Scientist: The target is an RNA polymerase sigma-70 factor from Psychroflexus, with this sequence: MTENEMKHIQLAQERNQIGFNFLVKYHWNYVYHFIFKRTKNAYLTEEVCIQSFAKAFDKIDLFNPEFEFKTWLVQIAKNLLIDEYRKKSIETQELNKNSLQIIEESSIEDAQIMETNKENIARELRKLQGDYQLVLQKYYFESMSFKEISEELNIPINNLKVKAYRAKQKLQKLLKEK

The starting design is a 71-residue minibinder: LRILRRLLEFAKRFGIDPELFNFLYLRILLRMSSSGSDGSDGSDEEEEMEELDELDDETDEWREEFRRRRR

The two are predicted to dock like this:
């Protein structure tokens, strides 16, 4: 583990949001891909990923720094995934302990993967009709509320929400065609 | 929609920056199966819009509170 990662783990143990934000950015893609290899289902993977980080952050005082944080986080994810399969009563191949190979510890690759996904979304956003692009840009990338956008553009909030919904649908279709 | 609410609750509990939240939210939203994409009944689309509308209102309130606390 790097000294920078250890610093942010300690911040998270103190419940400091700087620590939590770093650990999400640093580990999200690694945990996502670990779960996705087993589920092959993007929706379930995101759900388990969210729960994994939440549980890890609740229990972060129990983390033993002799181990890698990502290893501990993956163990939490494995347990949650087992619970999901039992709850759904899904007929699945048994989770084979040998299928859980933890690949190398490339944090640089994880950050690069996160950036690539962001660029893909931004690229597809630019293909949208201008008013759709504008609404999504202001709401999701500039973090403006619908009230703030309504005041800036002089458009009723309900019209903005309908436009945003349709813009999301259009963007979703563009991403599926890839 | 349950997963997007879980993401919002996660962000509220741990103080996740709105920029990181928005990215994860949008990524999840775009990966959601469009169960109403070819719905022969328009009522499914309106229910989805209403659920997203409620979630967006909650998200707006949280992001305003987050900005207030950062000052």
């Amino acid at each position: 583990m790097t000294e920078n990662e250890m610093k942010h783990i300690q911040l998270a143990q103190e419940r400091n949001q700087i620590g939590f934000n770093f650990l999400v950015k640093y580990h999200w893609n690694y945990v996502y891909h670990f779960i996705f290899k087993r589920t092959k289902n993007a929706y379930l993977t995101e759900e388990v990923c969210i729960q994994s980080f939440a549980k890890a952050f609740d229990k972060i005082d129990l983390f033993n720094p002799e181990f890698e944080f990502k290893t501990w986080l993956v163990q939490i994810a494995k347990n949650l995934l087992i619970d999901e399969y039992r709850k759904k009563s899904i007929e699945t191949q048994e989770l084979n302990k040998n299928s859980l190979q933890i690949i190398e510890e490339s944090s640089i690759e994880d950050a690069q993967i996160m950036e690539t996904n962001k660029e893909n979304i931004a690229r597809e956003l630019r293909k949208l009709q201008g008013d759709y692009q504008l609404v999504l840009q202001k709401y999701y990338f500039e973090s403006m509320s619908f009230k703030e956008i309504s005041e800036e553009l002089n458009i009723p909030i309900n019209n903005l929400k309908v436009k945003a919904y349709r813009a999301k649908q259009k963007l979703q279709k563009l991403l599926k065609e890839k | 929609l349950r997963i997007l609410r879980r993401l919002l609750e996660f962000a509220k509990r741990f103080g996740i920056d709105p920029e990181l939240f928005n990215f994860l939210y949008l990524r999840i939203l775009l990966r959601m199966s469009s169960s109403g994409s070819d719905g022969s009944d328009g009522s499914d689309e309106e229910e989805e819009m209403e659920e997203l509308d409620e979630l967006d209102d909650e998200t707006d309130e949280w992001r305003e509170e987050f900005r207030r606390r950062r000052r």

Where does it sit?

Colleague: Its first helix covers a hydrophobic patch around target Phe20, Ile50 and Phe57. The second runs between target Trp28 and Tyr140, and the acidic third faces target Tyr139, Lys161 and Tyr165. All structures and outcomes here are computed, with no experiment behind them.

Scientist: What happens with binder Arg6 to Lys and Arg27 to Gln?

Colleague: The variant ranks about level with the start, which remains the incumbent. Lys6 preserves the first helix's salt bridge to target Glu47. In the second helix, Gln27 gives up arginine's hydrogen bond to target Asn29 and salt bridge to Glu46, while binder Glu45 gains a bridge to target Arg166.

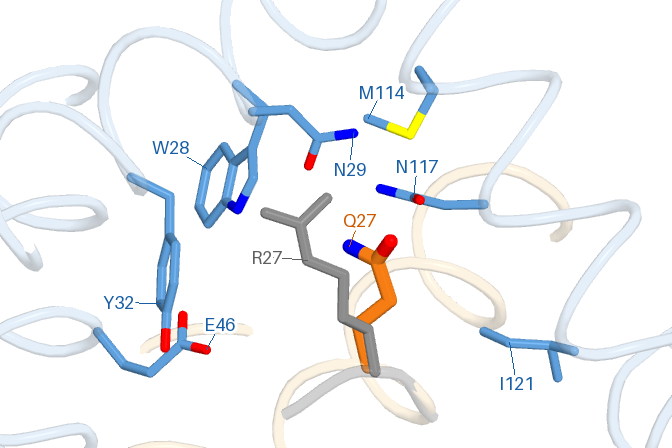
Arg27 to Gln, with the old side chain gray, the new one orange, and target residues including Asn29 and Glu46 blue. Here and below, any dashes link polar atoms that lie close in one sampled model; a bond that most other predictions lack is treated as absent in the text.

Scientist: And Leu24 to Asn with Leu52 to Asp?

Colleague: Predicted affinity hardly moves, so neither is kept. Asn24 lies against target Trp28 as leucine does. In the third helix, Asp52 trades contact with target Tyr165 for a salt bridge to Lys168, possibly an even exchange.

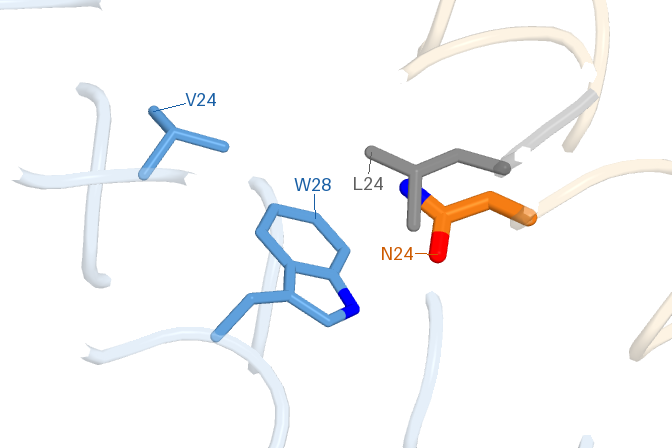
Leu24 to Asn beside target Val24 and Trp28.

Scientist: What about Arg27 to Gln alone?

Colleague: It is predicted to be harmless, though no advance. Glutamine only grazes target Trp28, Asn29 and Asn117, suggesting that arginine's polar contacts add little in this setting.

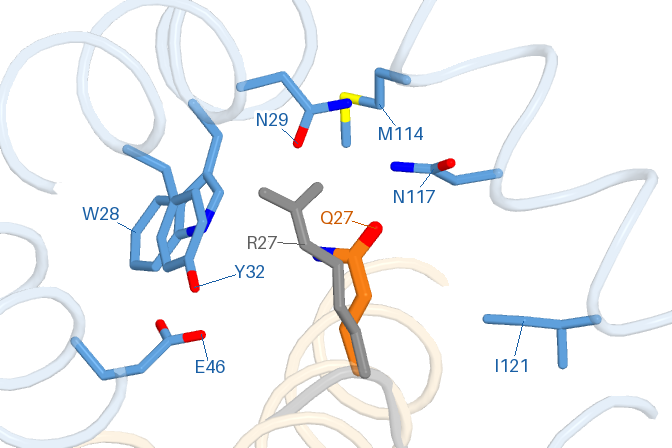
Arg27 to Gln near target Trp28, Asn29 and Asn117.

Scientist: And reversing the charge, Arg27 to Glu?

Colleague: Again the ranking holds, and the incumbent stays. A hydrogen bond to target Asn117 replaces the links to Asn29 and Glu46, so positive charge seems dispensable here.

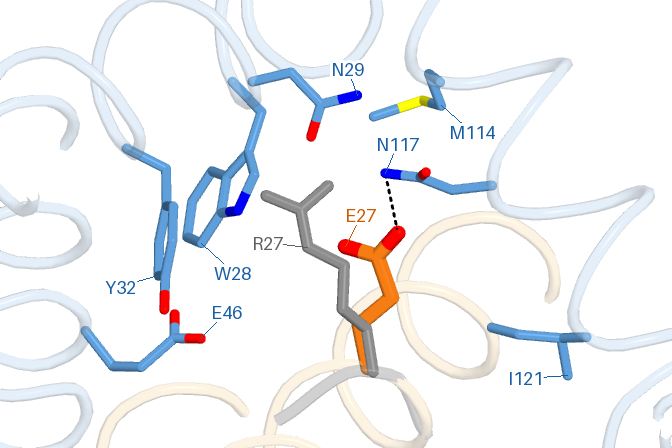
Arg27 to Glu among target Asn29, Glu46 and Asn117.

Scientist: How about Asn22 to Ser with Arg70 to Asn?

Colleague: The modelled interface improves, making this the incumbent. The smaller Ser22 loses a hydrogen bond to target Tyr140's backbone but still touches that residue and bonds to Ser143. The backbones of binder Pro18 and Glu19 now also bond to target Ser143. Near the binder's end, Asn70 hydrogen-bonds to target Gln17, where arginine has no lasting partner. Either substitution could be responsible.

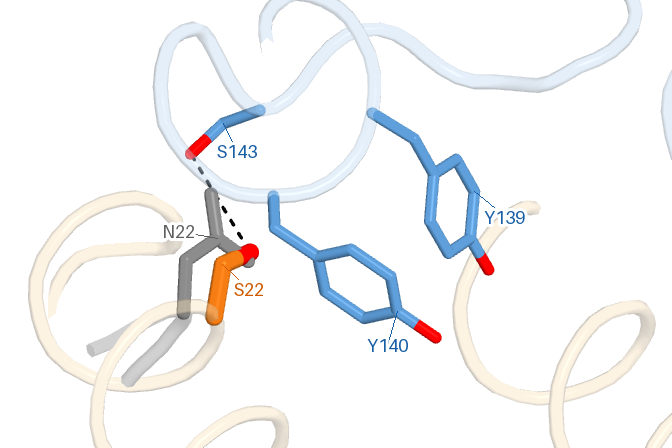
Asn22 to Ser beside target Tyr139, Tyr140 and Ser143.

Scientist: What do Phe14 to Asn and Ser22 to Leu do?

Colleague: They are computed to be unfavorable and are dropped. Asn14 still meets target Phe20 and Phe57 but loses Ala54, putting a polar amide on a hydrophobic surface. Leucine's side chain cannot hydrogen-bond to target Ser143, and the nearby backbone bonds to it disappear too. Both changes plausibly contribute.

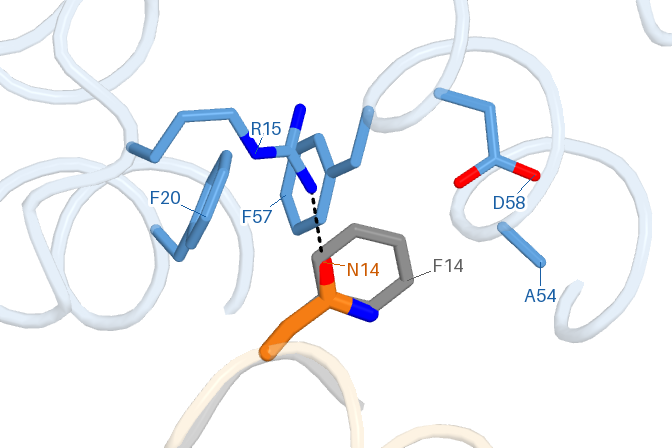
Phe14 to Asn near target Phe20, Ala54 and Phe57.

Scientist: And Ile3 to Val with Glu19 to Asn?

Colleague: The pair is predicted to be neutral, leaving the incumbent in place. The shorter Val3 keeps target Tyr43, Glu46 and Glu47 but no longer reaches Ile50. Asn19 adds a side-chain hydrogen bond to target Ser143.

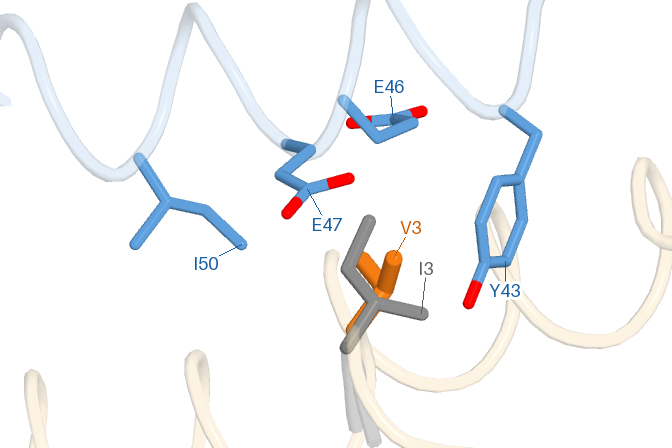
Ile3 to Val beside target Tyr43, Glu46, Glu47 and Ile50.

Scientist: What about Leu7 to Gln with Asp57 to Thr?

Colleague: Predicted affinity is lower, so both are discarded. Gln7 still touches target Ile50, though with a more polar side chain, and neutral Thr57 loses aspartate's salt bridge to target Lys161. Either could be costly.

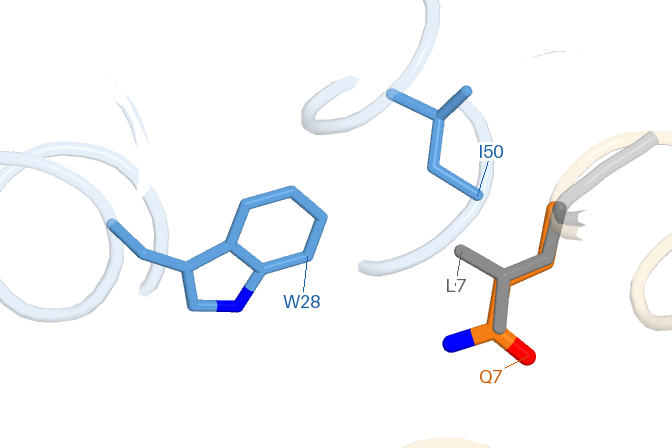
Leu7 to Gln near target Trp28 and Ile50.

Scientist: How does Arg27 to Gln fare on this incumbent?

Colleague: It ranks about the same and isn't adopted. Gln27 hydrogen-bonds to target Asn117 instead of engaging Asn29 and Glu46. The bonds from binder Pro18, Glu19 and Ser22 to target Ser143 also vanish without evident penalty, which cautions against giving them much weight.

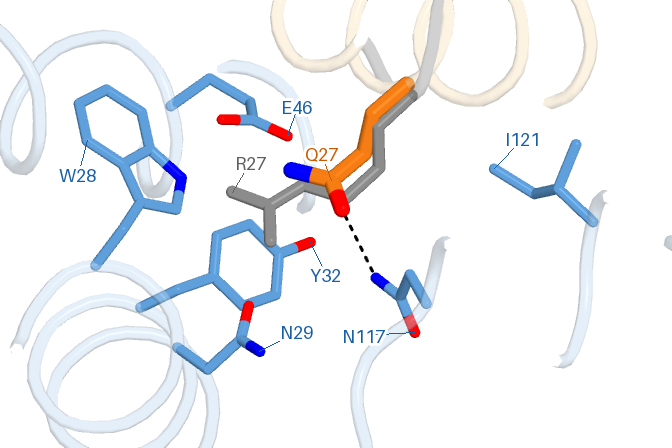
Arg27 to Gln among target Asn29, Glu46 and Asn117.

Scientist: And Leu7 to Gln with Gly15 to Thr?

Colleague: Predicted affinity is essentially unchanged, so the incumbent stands. Gln7 retains target Ile50. In the loop, Thr15 keeps the backbone bond to target Asn21 and adds contact with Gln17. This hints that Thr57 causes the earlier decline, although Thr15 might be offsetting a cost of Gln7.

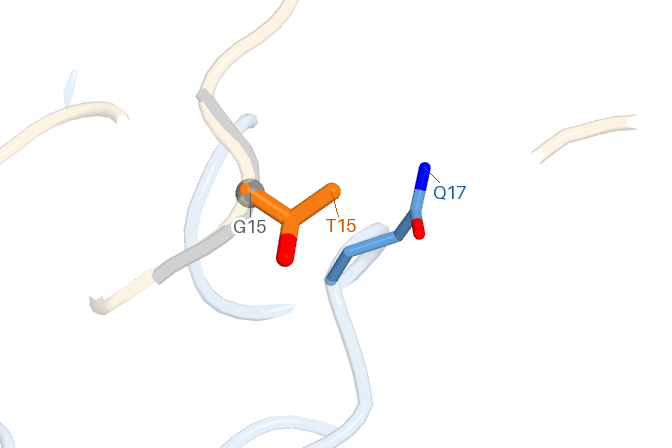
Gly15 to Thr beside target Gln17.

Scientist: What happens with Leu20 to Gly and Arg27 to Met?

Colleague: The modelled interface deteriorates sharply, and the variant is rejected. Gly20 loses leucine's contact with target Val24, while Met27 forfeits arginine's polar links and merely brushes target Ile121. Other replacements of Arg27 are tolerated on this incumbent or the start, so I suspect glycine, which removes packing and tends to destabilize helices, but its effect isn't isolated.

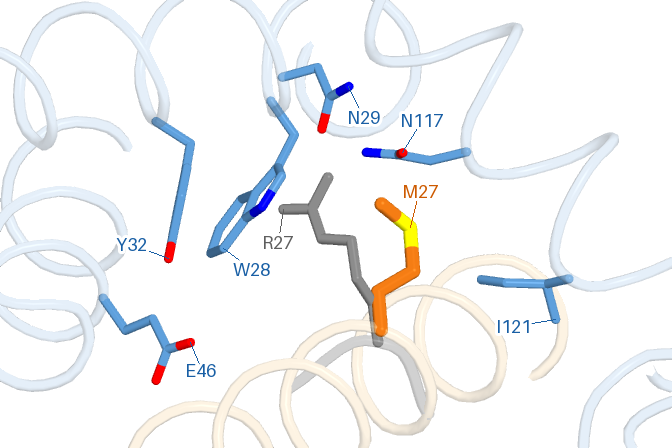
Arg27 to Met near target Asn29, Glu46 and Ile121.

Scientist: And Tyr25 to Ile?

Colleague: That is predicted to be helpful and joins the incumbent. Ile25 largely gives up tyrosine's contact with target Tyr140, so its own contacts don't explain the gain. Binder Phe21 now settles against target Val24 and Trp28; perhaps the smaller side chain lets the second helix sit differently.

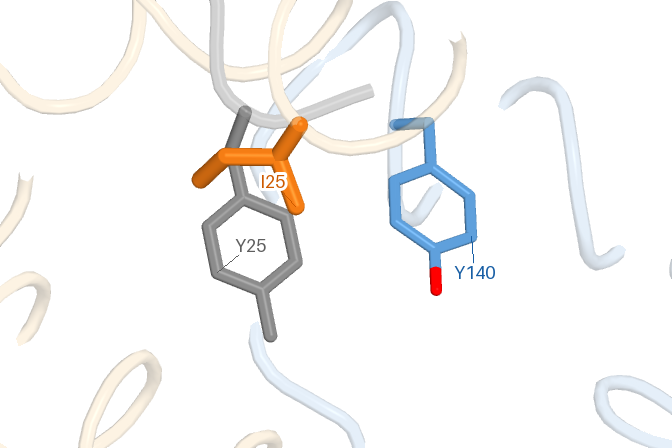
Tyr25 to Ile beside target Tyr140.

Scientist: What about Arg6 to Lys alone?

Colleague: It is computed to be neutral and isn't kept. Both side chains form a salt bridge with target Glu47, so either positive group apparently serves.

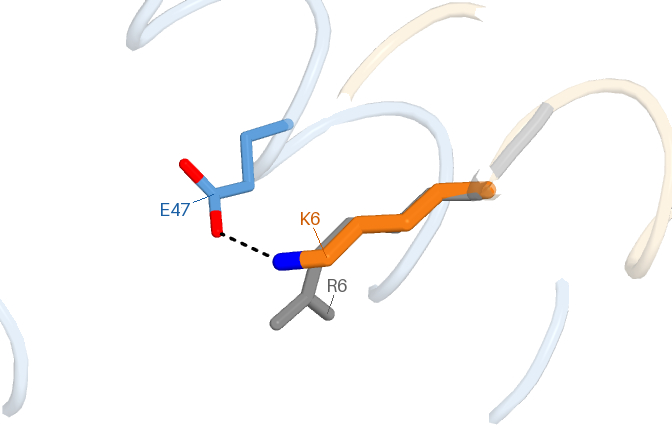
Arg6 to Lys beside target Glu47.

Scientist: And Arg27 to Gln, now that Ile25 is present?

Colleague: It ranks lower, so the incumbent stays. Both side chains only skim the target here, leaving no clear local explanation. Binder Phe21 does lose target Val24 and Trp28, so the cost may be indirect.

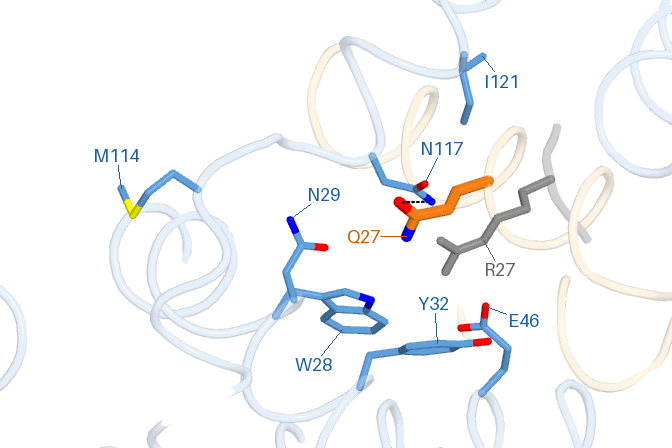
Arg27 to Gln near target Trp28, Asn117 and Ile121.

Scientist: How about Leu7 to Asp with Ile16 to Val?

Colleague: Together they are predicted to be very harmful, and neither is kept. Asp7 still touches target Ile50, but brings a negative charge onto that hydrophobic surface and close to target Glu46, which should repel it. In the loop, the shorter Val16 loses target Phe20 and only grazes Asn21 and Val24. Repulsion and lost packing may both contribute.

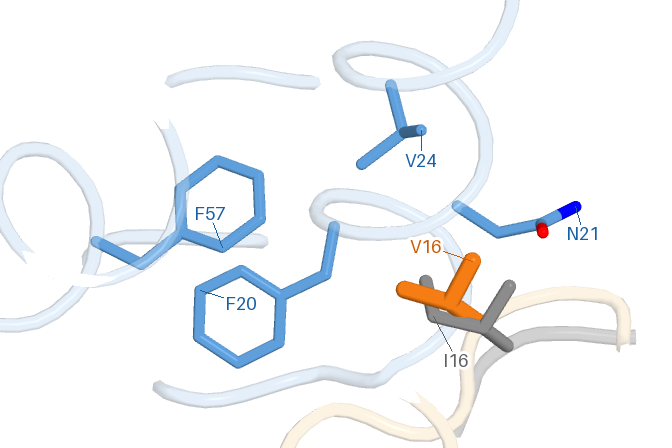
Ile16 to Val near target Phe20, Asn21, Val24 and Phe57.

Scientist: What about Arg27 to Gln with Thr59 to Lys?

Colleague: Predicted affinity is higher, and this variant becomes the incumbent. Gln27 hydrogen-bonds to target Asn117. Whereas Thr59 in the third helix hardly reaches target Tyr139, the longer lysine lies against it and hydrogen-bonds to the backbones of target Tyr139 and Met144. Binder Leu7 and Phe10 also gain target Trp28 as binder Phe21 leaves it. Since Gln27 alone ranks lower, Lys59 appears to make the difference in this pairing, probably by reaching those backbone carbonyls.

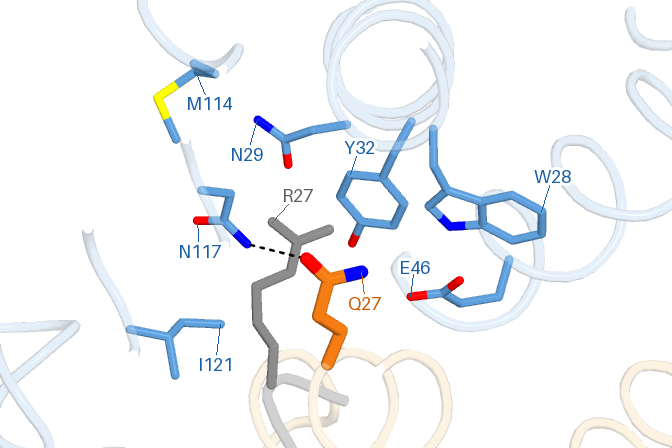
Arg27 to Gln among target Trp28, Glu46, Asn117 and Ile121.

Scientist: And Met49 to Ile with Glu50 to Arg?

Colleague: The variant ranks about level, so the incumbent is unchanged. In the third helix, Ile49 covers target Lys161, Val162 and Tyr165 as methionine does, suggesting that either hydrophobic side chain fits. Binder position 50 has no lasting target contact with either charge, which may be why the reversal is tolerated.

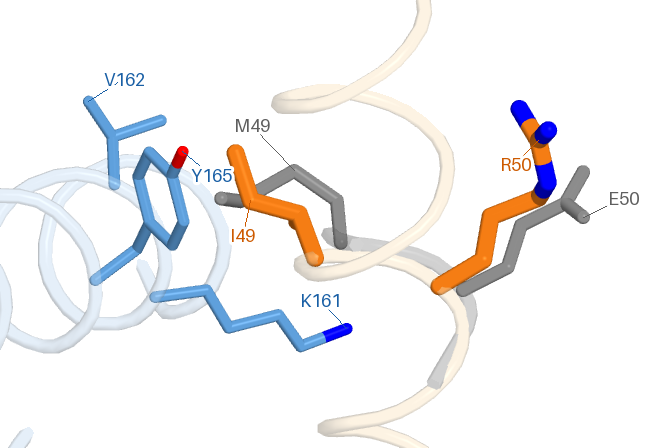
Met49 to Ile and Glu50 to Arg, shown with target Lys161, Val162 and Tyr165.

Scientist: Which design is best overall?

Colleague: The one carrying Asn22 to Ser, Tyr25 to Ile, Arg27 to Gln, Thr59 to Lys and Arg70 to Asn. It ranks far higher than the start, and its interface is predicted with confidence. Its sequence is: LRILRRLLEFAKRFGIDPELFSFLILQILLRMSSSGSDGSDGSDEEEEMEELDELDDEKDEWREEFRRRNR

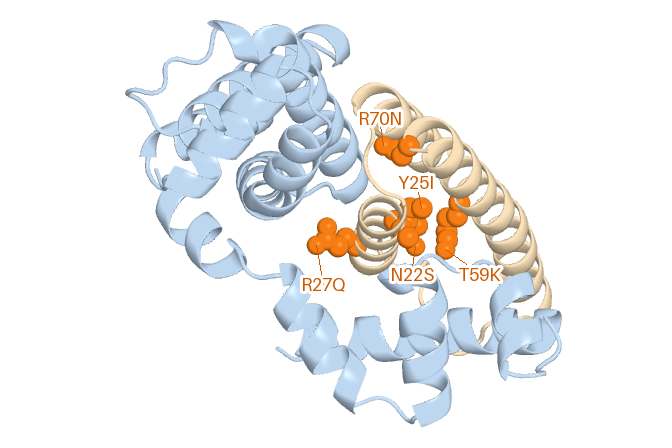
The final complex, with the target pale blue, the binder pale orange, and side chains that differ from the start as orange spheres.

Scientist: So what does this target want from a binder?

Colleague: The predictions favor hydrophobic side chains at binder positions 7, 10, 14, 16 and 20, covering target Phe20, Val24, Trp28, Ile50 and Phe57. Along the second helix they favor a small polar Ser22 and isoleucine over tyrosine at 25, while Phe23, Leu26 and Leu30 rest on the surface around target Ile121, Tyr140 and Phe141. Polar contacts complete the modelled interface: a positive residue at binder position 6 for target Glu47, third-helix acids near target Lys161, a long donor at 59 for the backbones of target Tyr139 and Met144, and possibly Asn70 for target Gln17. What suits position 27 depends on the rest of the binder.

They disfavor variants that put an acid at 7, shrink 16 or 20, make 14 polar, place leucine at 22 or remove the charge at 57. Each of those substitutions comes paired with another, so its individual cost remains an inference.